Shaping a nanobody for an Rrf2 family transcriptional regulator

How does a nanobody grip a surface where greasy side chains lie among charged and polar ones? That is the problem at this site on the Rrf2 family transcriptional regulator from Candidatus Aminicenantes bacterium. Covering a nonpolar patch is favorable, but any polar group that loses its water in the process needs a new partner.

Target sequence: MKIPARIRYAVRILIELGKKKREPLPLHEIEKTQRVSSKFAKQILQPLERFGLVEGRRGRGGGYCLRLEPDKITLMDIFQAMGESMHLAPCLEAVGLCPRENYCGARDVWESLERILTDYFGRTTIRDLINKEQATGPD

Starting nanobody (VHH): QVQLQESGGGLVQAGGSLRLSCAASGSTVSRYATTWYRQAPGKQREWVATMLVFGGTSYASSVEGRFTLSRDNAKNTVYLQMNSLKPEDTAVYYCNLIYYGKDYWGQGTQVTVSS

Predicted complex (target, then binder):
Amino acid sequence: MKIPARIRYAVRILIELGKKKREPLPLHEIEKTQRVSSKFAKQILQPLERFGLVEGRRGRGGGYCLRLEPDKITLMDIFQAMGESMHLAPCLEAVGLCPRENYCGARDVWESLERILTDYFGRTTIRDLINKEQATGPD
Amino acid sequence: QVQLQESGGGLVQAGGSLRLSCAASGSTVSRYATTWYRQAPGKQREWVATMLVFGGTSYASSVEGRFTLSRDNAKNTVYLQMNSLKPEDTAVYYCNLIYYGKDYWGQGTQVTVSS
Repeated sequence: MKIPARIRYAVRILIELGKKKREPLPLHEIEKTQRVSSKFAKQILQPLERFGLVEGRRGRGGGYCLRLEPDKITLMDIFQAMGESMHLAPCLEAVGLCPRENYCGARDVWESLERILTDYFGRTTIRDLINKEQATGPD
Repeated sequence: QVQLQESGGGLVQAGGSLRLSCAASGSTVSRYATTWYRQAPGKQREWVATMLVFGGTSYASSVEGRFTLSRDNAKNTVYLQMNSLKPEDTAVYYCNLIYYGKDYWGQGTQVTVSS
């Protein structure tokens, strides 16, 4: 089980935006700090903007900024925005996929674990990650 | 199968209020990020507001301070409270539920704000 690259870079980009408070972060600065192409950065930023997490601002002095305070953006919101599923088993992907859905003991275990992960990621915010980086990262 | 029923639209005078509802069936609304869009005649569909799964909200600058999202899990319904309405708010309003890149749309509800 691995966290997808799109999620990992989305998290890193959102951390950098959160550090700027409300100041726009230019696309070229995102490319430089994340060591990614313009195309890849836009592939991350477009879903985030469509989902309402970031705002693109045009013109000189433009760039991207958060639409919400970092403490209001959870890791689960990022999974949702990027279209990345966290389902641990195929039977959890939709209601009615398995005829044993209402009495399968193994399904209950997978669903319980998925709920634990969702709860943890639902409580972990971009503010939390900014704080961790400022406490331990290079500056 | 997730189905959405929008309601609460209508005709209102400028300065008035409406509350739009987006009632879901076939799934629990709290699992979804909820987004409202609107489309005026001859214009492109415009993002209005988003409520994240864990309660964070964001609003288009044109509606911030006037519109408020909320959710009632017991009624499996998301609301858009629209206050201080302006003629420029006249549009068909669409509810959109998003779950990991899969989205579900309502049919739209007409809001008309007269001067």

Residues are numbered sequentially along each chain, not by an antibody scheme. The site spans helices and loops, mixing the target's Phe51, Leu53, Leu68 and Met76 with its Arg67, Asp77, Gln80 and Glu114. All structures and binding outcomes here are computed, not measured. Each round makes substitutions in the binder, starting from the running best, and is judged against it.

1. The binder's Ser58, in CDR2, hydrogen-bonds to the backbone of target Gly52 and rests against target Arg67 and Leu68. Is S58D expected to impair binding? Prediction: Yes, severely, and the starting design remains the running best. The variant cannot be placed reliably on the target. Aspartate might seem a natural partner for the nearby arginine, but it cannot donate a hydrogen bond as serine can, and its charge may be costly beside the target's backbone.

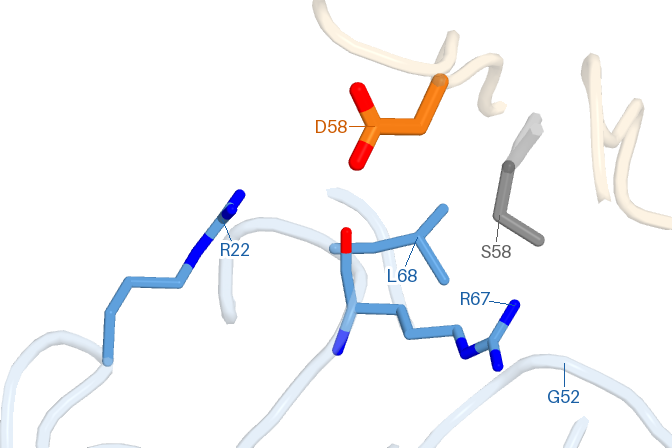
The S58D site is shown with the old side chain in gray, the new one in orange, and target Arg22, Gly52, Arg67 and Leu68 in blue. In every panel, a dashed line is a polar contact in that particular model; a bond that most other predictions lack is treated as absent in the text.

2. Next along CDR2, Tyr59 only grazes target Arg67. With Y59K, is modelled binding tightened or loosened? Prediction: Seemingly neither, and the substitution is not kept. The lysine finds no lasting partner. Elsewhere, binder Phe54 gains contact with target Asp77 and Thr118, while the binder loses its Ser58 hydrogen bond and some packing by Trp47 and Tyr100. These changes may roughly cancel.

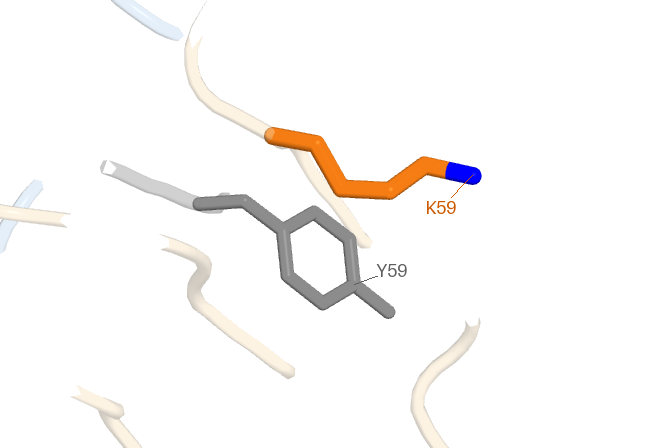
The Y59K site is shown, with no target residue near enough to draw.

3. Binder Ser58 lies against the target's Gly52, Arg67 and Leu68. Does S58Y affect how the nanobody is predicted to bind? Prediction: It seems to: binding weakens sharply, so serine stays. No dependable arrangement of the complex emerges. Tyrosine keeps a hydroxyl but carries it at the end of a large ring, probably too far out to serve the same purpose.

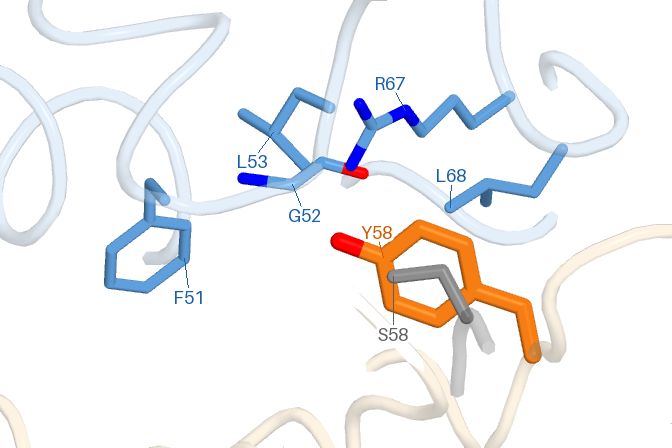
S58Y appears beside target Phe51, Gly52, Leu53, Arg67 and Leu68.

4. In CDR2, Val53 brushes target Asp77 and Gln80, Phe54 covers target Thr74, Met76 and Gly122, and Ser58 bonds to target Gly52. Does V53D/F54Y/S58Q impair computed binding? Prediction: Yes, greatly, and the set is discarded. The binder's position is too uncertain for contacts to be read. Losing Ser58 could be enough, judging by earlier rounds, though a new carboxylate near target Asp77 may add repulsion.

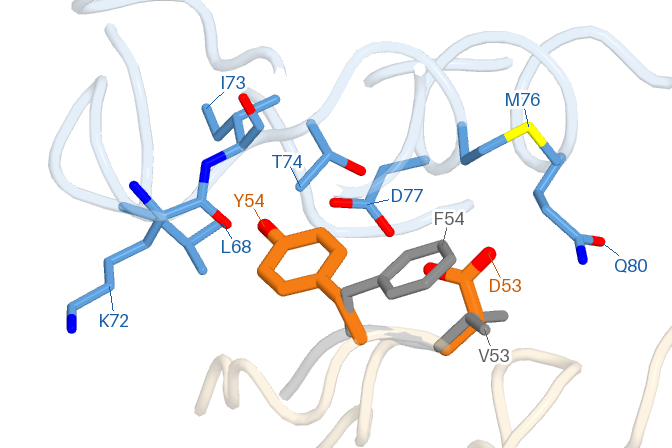
F54Y and V53D are laid onto the earlier design's pose, near target Thr74, Met76, Asp77 and Gln80.

5. Binder Phe54 meets target Thr74, Met76 and Gly122, its CDR2 neighbor Thr57 skims target Leu68, and Ile98 in CDR3 leans on target Phe51. With F54L/T57L/I98Q, is the predicted grip tighter or looser? Prediction: Apparently neither, and the running best is unchanged. Binder Leu54 still reaches target Thr74 and Gly122, and the other new side chains keep their predecessors' contacts. Target Met76 loses touch with binder positions 54 and 100. The ring at 54 appears dispensable, at least in this combination.

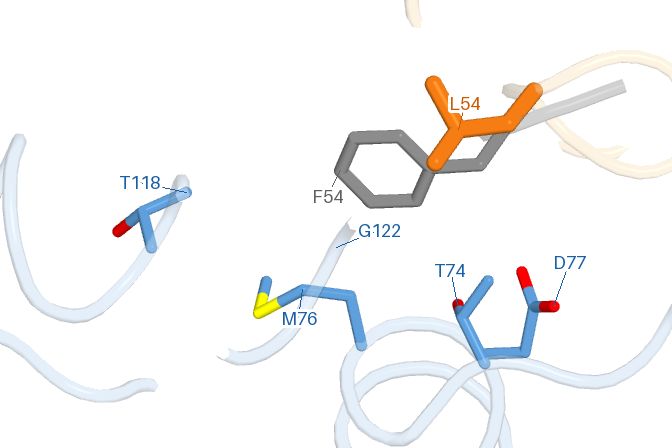
F54L is drawn with target Thr74, Met76, Asp77, Thr118 and Gly122.

6. Binder Val53 has only glancing contact with target Asp77 and Gln80, while binder Phe54 lies over target Thr74, Met76 and Gly122. In CDR3, Tyr100 meets target Met76, Phe79, Gln80, Glu84 and Ser85. Does V53F/F54L/Y100I affect modelled binding? Prediction: It seems to: binding improves, and this becomes the running best. Binder Phe53 takes over target Met76 and Gly122 and makes a backbone hydrogen bond to target Asp77, leaving binder Leu54 on target Thr74. Binder Ile100 contacts target Met76, Phe79 and Met86, and binder Ile98 gains a backbone hydrogen bond to target Gln80. Fuller nonpolar coverage from position 53 is a plausible reason, but no substitution is isolated.

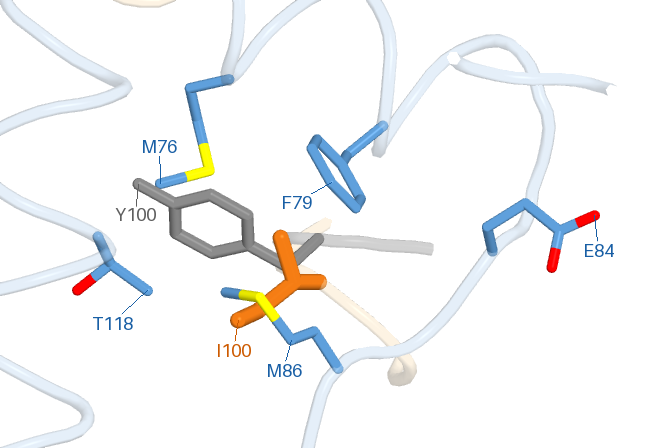
Y100I is shown with the old binder laid onto the new pose, among target Met76, Phe79, Glu84, Met86 and Thr118.

7. Tyr32 in CDR1 just reaches target Gln80, binder Leu54 rests on target Thr74, and binder Ser58 holds target Gly52. Is Y32N/L54Y/S58E expected to impair binding? Prediction: Yes, badly, and none of it is carried forward. There is no trustworthy bound structure. Glutamate at 58 may repeat the trouble seen with aspartate, so little can be concluded about the other substitutions.

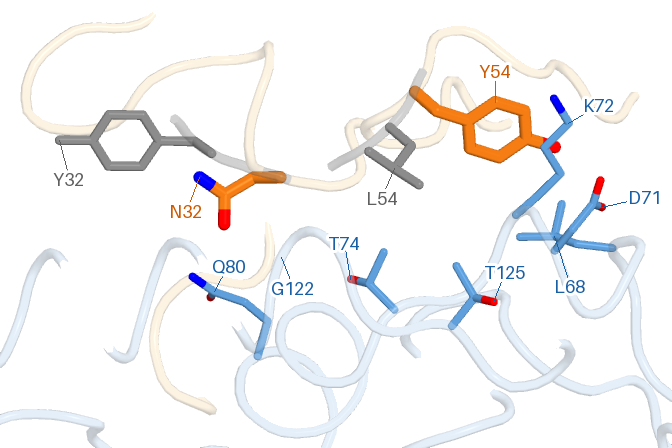
L54Y and Y32N appear with target residues including Thr74, Gln80 and Gly122.

8. Ala33 in CDR1 sits against target Phe51. With A33G, is computed binding tightened or loosened? Prediction: Tightened, by the look of it, and glycine joins the running best. Binder Gly33 forms a backbone hydrogen bond to target Gln80, and binder Tyr32 settles against target Met76 and Gln80. Binder Ile100 trades target Met76 and Phe79 for His87. Removing a methyl group may let CDR1 approach more closely or bend more freely, bringing its backbone into use.

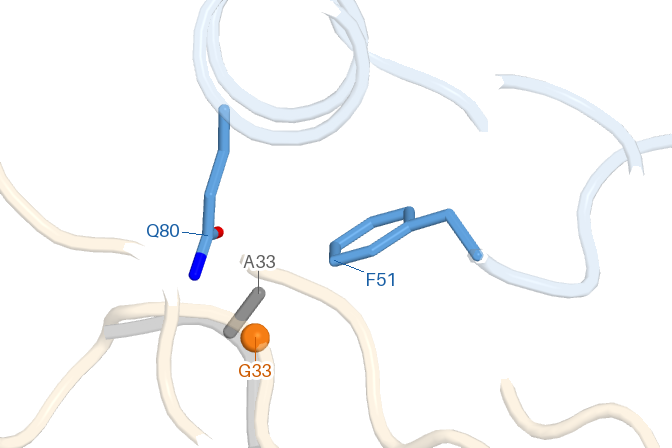
A33G is shown with target Phe51 and Gln80.

9. Binder Tyr32 now contacts target Met76 and Gln80, binder Phe53 engages target Met76, Asp77 and Gly122, and binder Ser58 still bonds to target Gly52. Does Y32H/F53T/S58Y change predicted binding? Prediction: It seems to: binding weakens greatly, and the variant is dropped. It finds no convincing position on the target. S58Y did the same alone, although smaller, more polar side chains around target Met76 could contribute.

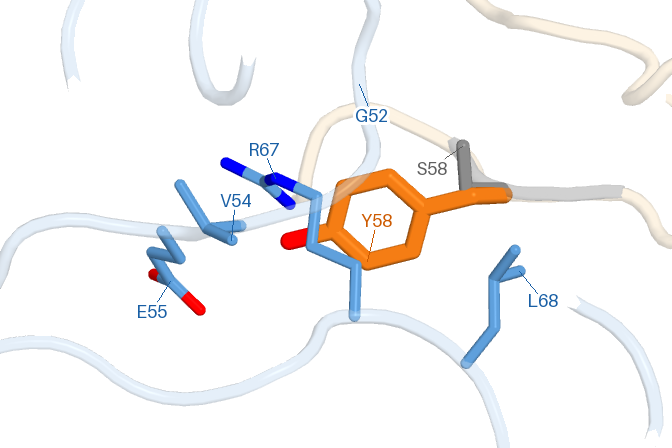
S58Y is laid onto the earlier design's pose, beside target Gly52, Val54, Glu55, Arg67 and Leu68.

10. Gly101 in CDR3 makes only faint contact with target Gly83. Does G101F impair modelled binding? Prediction: Yes, by a wide margin, so glycine stays. The new ring lies against target Met86 and His87, and binder Trp47 and Leu52 also gain contacts. However, the binder's Tyr32, Ile98 and Ile100 lose their packing against target Gln80, Phe51 and His87, respectively. The added bulk may win its contacts by disturbing more useful ones.

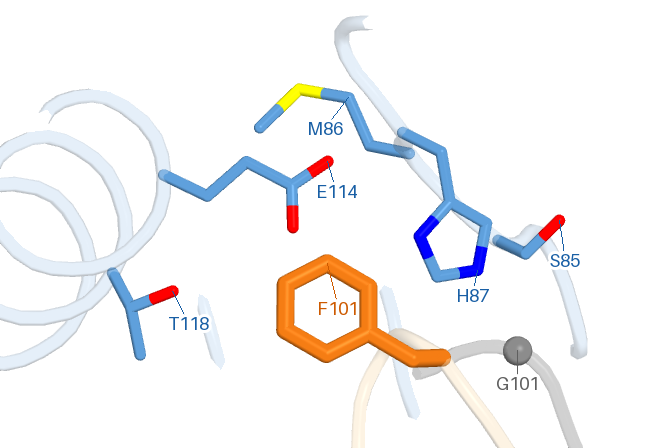
G101F is shown with the old binder laid onto the new pose, near target Ser85, Met86, His87, Glu114 and Thr118.

11. Binder Gly33 bonds to target Gln80. In CDR2, Leu52 nestles among target Phe51, Leu53, Leu68 and Asp77, and Leu54 touches target Thr74. With G33L/L52F/L54F, should binding be expected to tighten or loosen? Prediction: It looks far looser, and the running best stands. No reliable complex is available to explain why. Phenylalanine was tolerated at 54 earlier, so crowding at binder position 33 or 52 is the likelier cause.

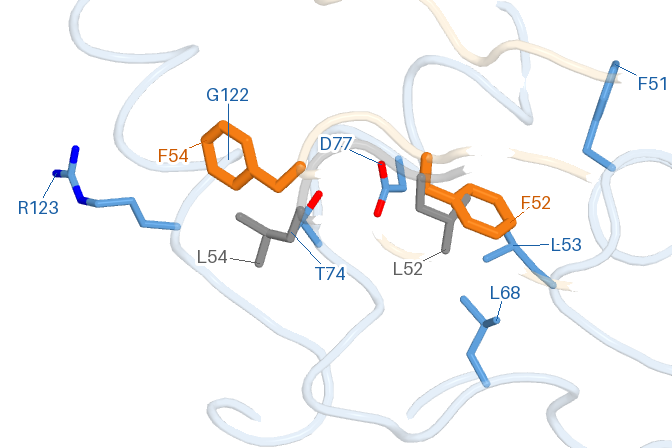
L52F and L54F are drawn with target residues including Phe51, Leu53, Leu68, Thr74 and Asp77.

12. Binder Ser58 contacts target Gly52, Arg67 and Leu68. In CDR3, Leu97 grazes target Gln80, while Ile98 lies against target Phe51 and Gln80, with a backbone hydrogen bond to the latter. Does S58T/L97F/I98T affect computed binding? Prediction: It seems to: binding weakens, and the set is left behind. Binder Thr58 preserves serine's hydrogen bond and packing, and binder Phe97 remains peripheral. Binder Thr98 keeps target Gln80 but loses target Phe51. That lost nonpolar contact may matter, but this round cannot separate the effects.

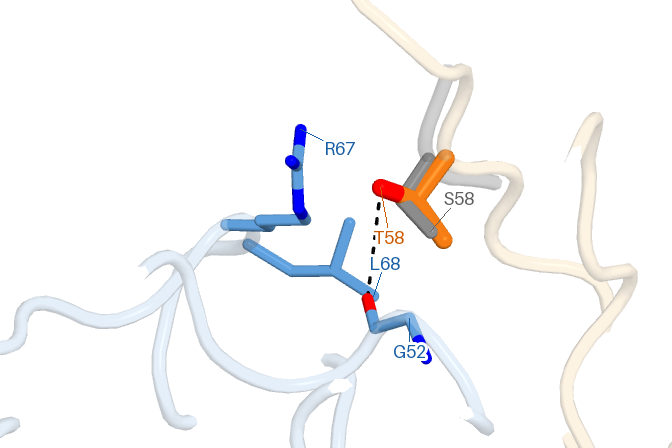
S58T appears with target Gly52, Arg67 and Leu68.

13. Binder Leu97 lies at the fringe of the interface, just within reach of target Gln80. Does L97F alone impair predicted binding? Prediction: Yes, binding is impaired, and leucine is retained. Phenylalanine makes the same marginal contact, so the contacts do not explain the loss. This substitution could account for some or all of the previous round's decline.

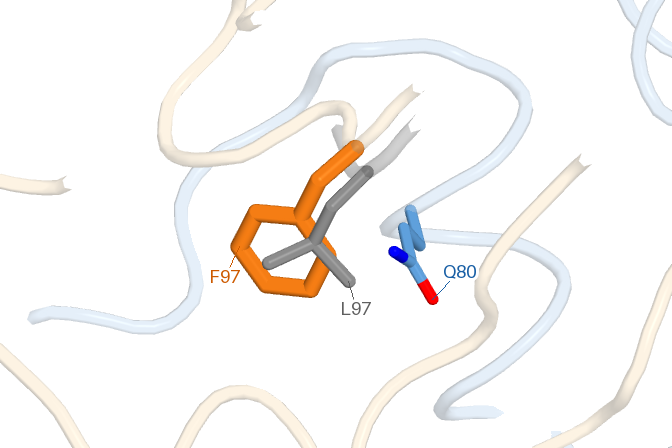
L97F is shown next to target Gln80.

14. Thr50 in CDR2 touches target Phe51 and hydrogen-bonds to its backbone. Binder Phe53 engages target Met76, Asp77 and Gly122, and binder Ile98 spans target Phe51 and Gln80. With T50R/F53L/I98S, is modelled binding tightened or loosened? Prediction: Much loosened, by the look of it, and nothing is kept. The nanobody shifts on the target. Its Arg50 retains threonine's contacts, but its Leu53 holds only target Met76, and its Ser98 bonds to target Gln80 without covering target Phe51. The binder also loses the Tyr32 packing and Gly33 hydrogen bond, suggesting that the shift undoes the gains of round 8.

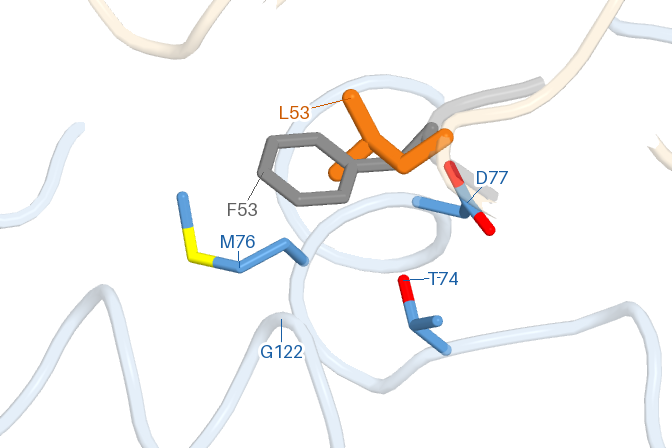
F53L is drawn with target Thr74, Met76, Asp77 and Gly122.

15. Thr28 in CDR1 has no lasting contact with the target. Binder Phe53 meets target Met76, Asp77 and Gly122, and binder Ile100 rests on target His87. Does T28S/F53I/I100Y alter predicted binding? Prediction: It seems to: binding improves, and all three enter the running best. Binder Ile53 fits against target Met76 and Asp77 and keeps the backbone hydrogen bond, while binder Ser28 stays out of contact. The restored Tyr100 touches target His87 and hydrogen-bonds to target Glu114, and binder Arg31 gains a hydrogen bond to target Thr118. Tyrosine offers a hydroxyl that isoleucine lacks, which may help, though the credit belongs to the set.

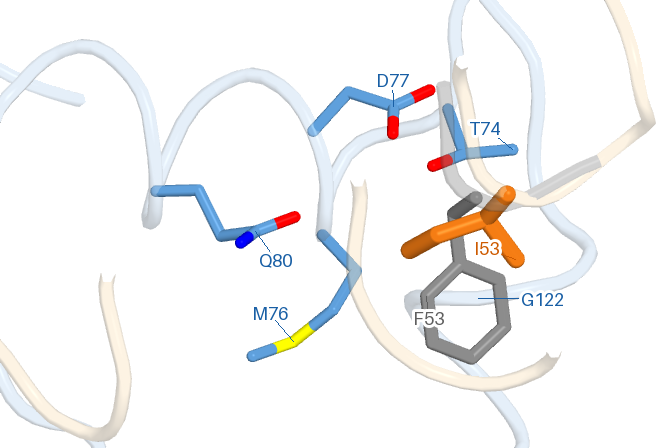
F53I appears among target Thr74, Met76, Asp77, Gln80 and Gly122.

16. Binder Leu54 leans on target Thr74, whereas Thr34 in CDR1 and Tyr99 in CDR3 have no persistent target partners. Is T34I/L54G/Y99E expected to impair binding? Prediction: Yes, heavily, and the variant is set aside. Binder Gly54 merely brushes target Asp77, and the other new residues remain unengaged. The hydrogen bonds to target Thr118 and Glu114 disappear, as does binder Ser58's contact with target Arg67. Lost packing, altered loop shape or extra negative charge near an acidic surface could each play a part.

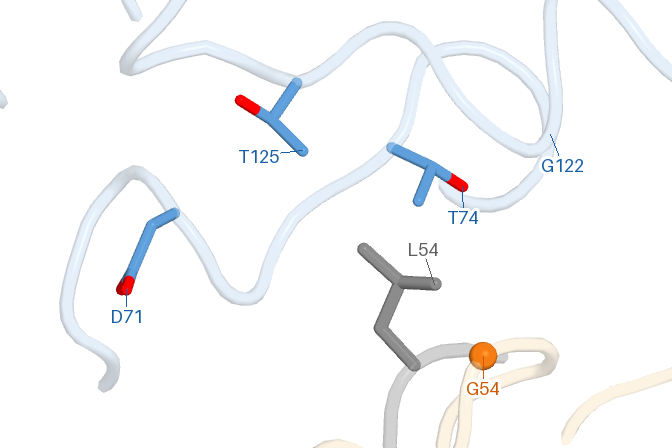
L54G is shown with target Asp71, Thr74, Gly122 and Thr125.

17. Thr57 in CDR2 lightly touches target Leu68. With T57Y, is computed binding tightened or loosened? Prediction: Loosened, it appears, so threonine stays. The larger side chain achieves only the same light touch, and the contacts offer no clear reason for the decline.

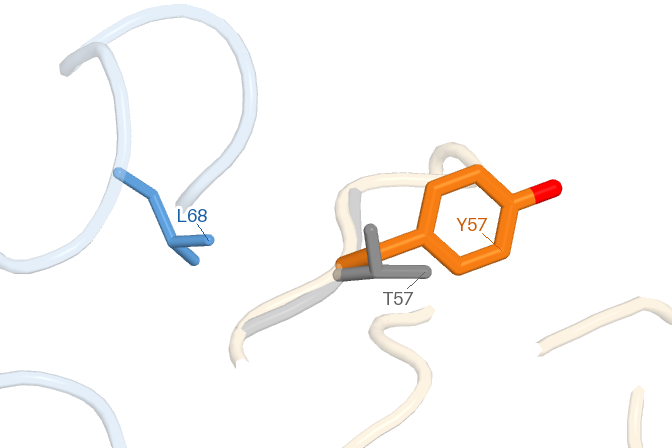
T57Y is drawn beside target Leu68.

The best design overall comes from round 15. It has a confidently modelled interface and is predicted to bind far better than the starting nanobody. Its net substitutions are T28S/A33G/V53I/F54L, since position 100 has returned to tyrosine.

Final sequence: QVQLQESGGGLVQAGGSLRLSCAASGSSVSRYGTTWYRQAPGKQREWVATMLILGGTSYASSVEGRFTLSRDNAKNTVYLQMNSLKPEDTAVYYCNLIYYGKDYWGQGTQVTVSS

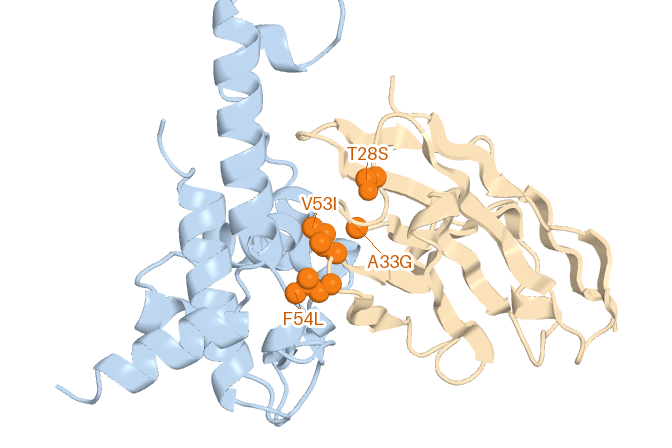
The whole final complex is shown with the target in pale blue, the binder in pale orange, and side chains that differ from the start as orange spheres.

What does this target want from a binder? The predictions favor nonpolar side chains over its greasy patches, secured by hydrogen bonds that often involve backbone. Binder Leu52 and Ile98 cover target Phe51, binder Ile53 and Tyr32 cover target Met76, and binder Leu54 rests on target Thr74. Either isoleucine or phenylalanine at binder position 53 features in an improved design. Glycine at 33, the only substitution predicted to help on its own, joins binder Ile98 in making backbone hydrogen bonds to target Gln80.

Beside target Phe51 and Gly52, the models favor small hydroxyl side chains, the binder's Thr50 and especially Ser58, with framework Trp47 alongside. Threonine preserves the contacts at 58, though it shows no demonstrated benefit. Elsewhere, binder Tyr100 pairs with target Glu114, and binder Arg31 bonds to target Thr118 and forms a salt bridge with target Asp119.

The predictions argue against acidic or bulky residues at binder position 58, and against the aromatic rings tried at 57, 97 and 101. With less certainty, because the substitutions come in groups, they also discourage enlarging positions 33 and 52 or stripping the side chain from 54.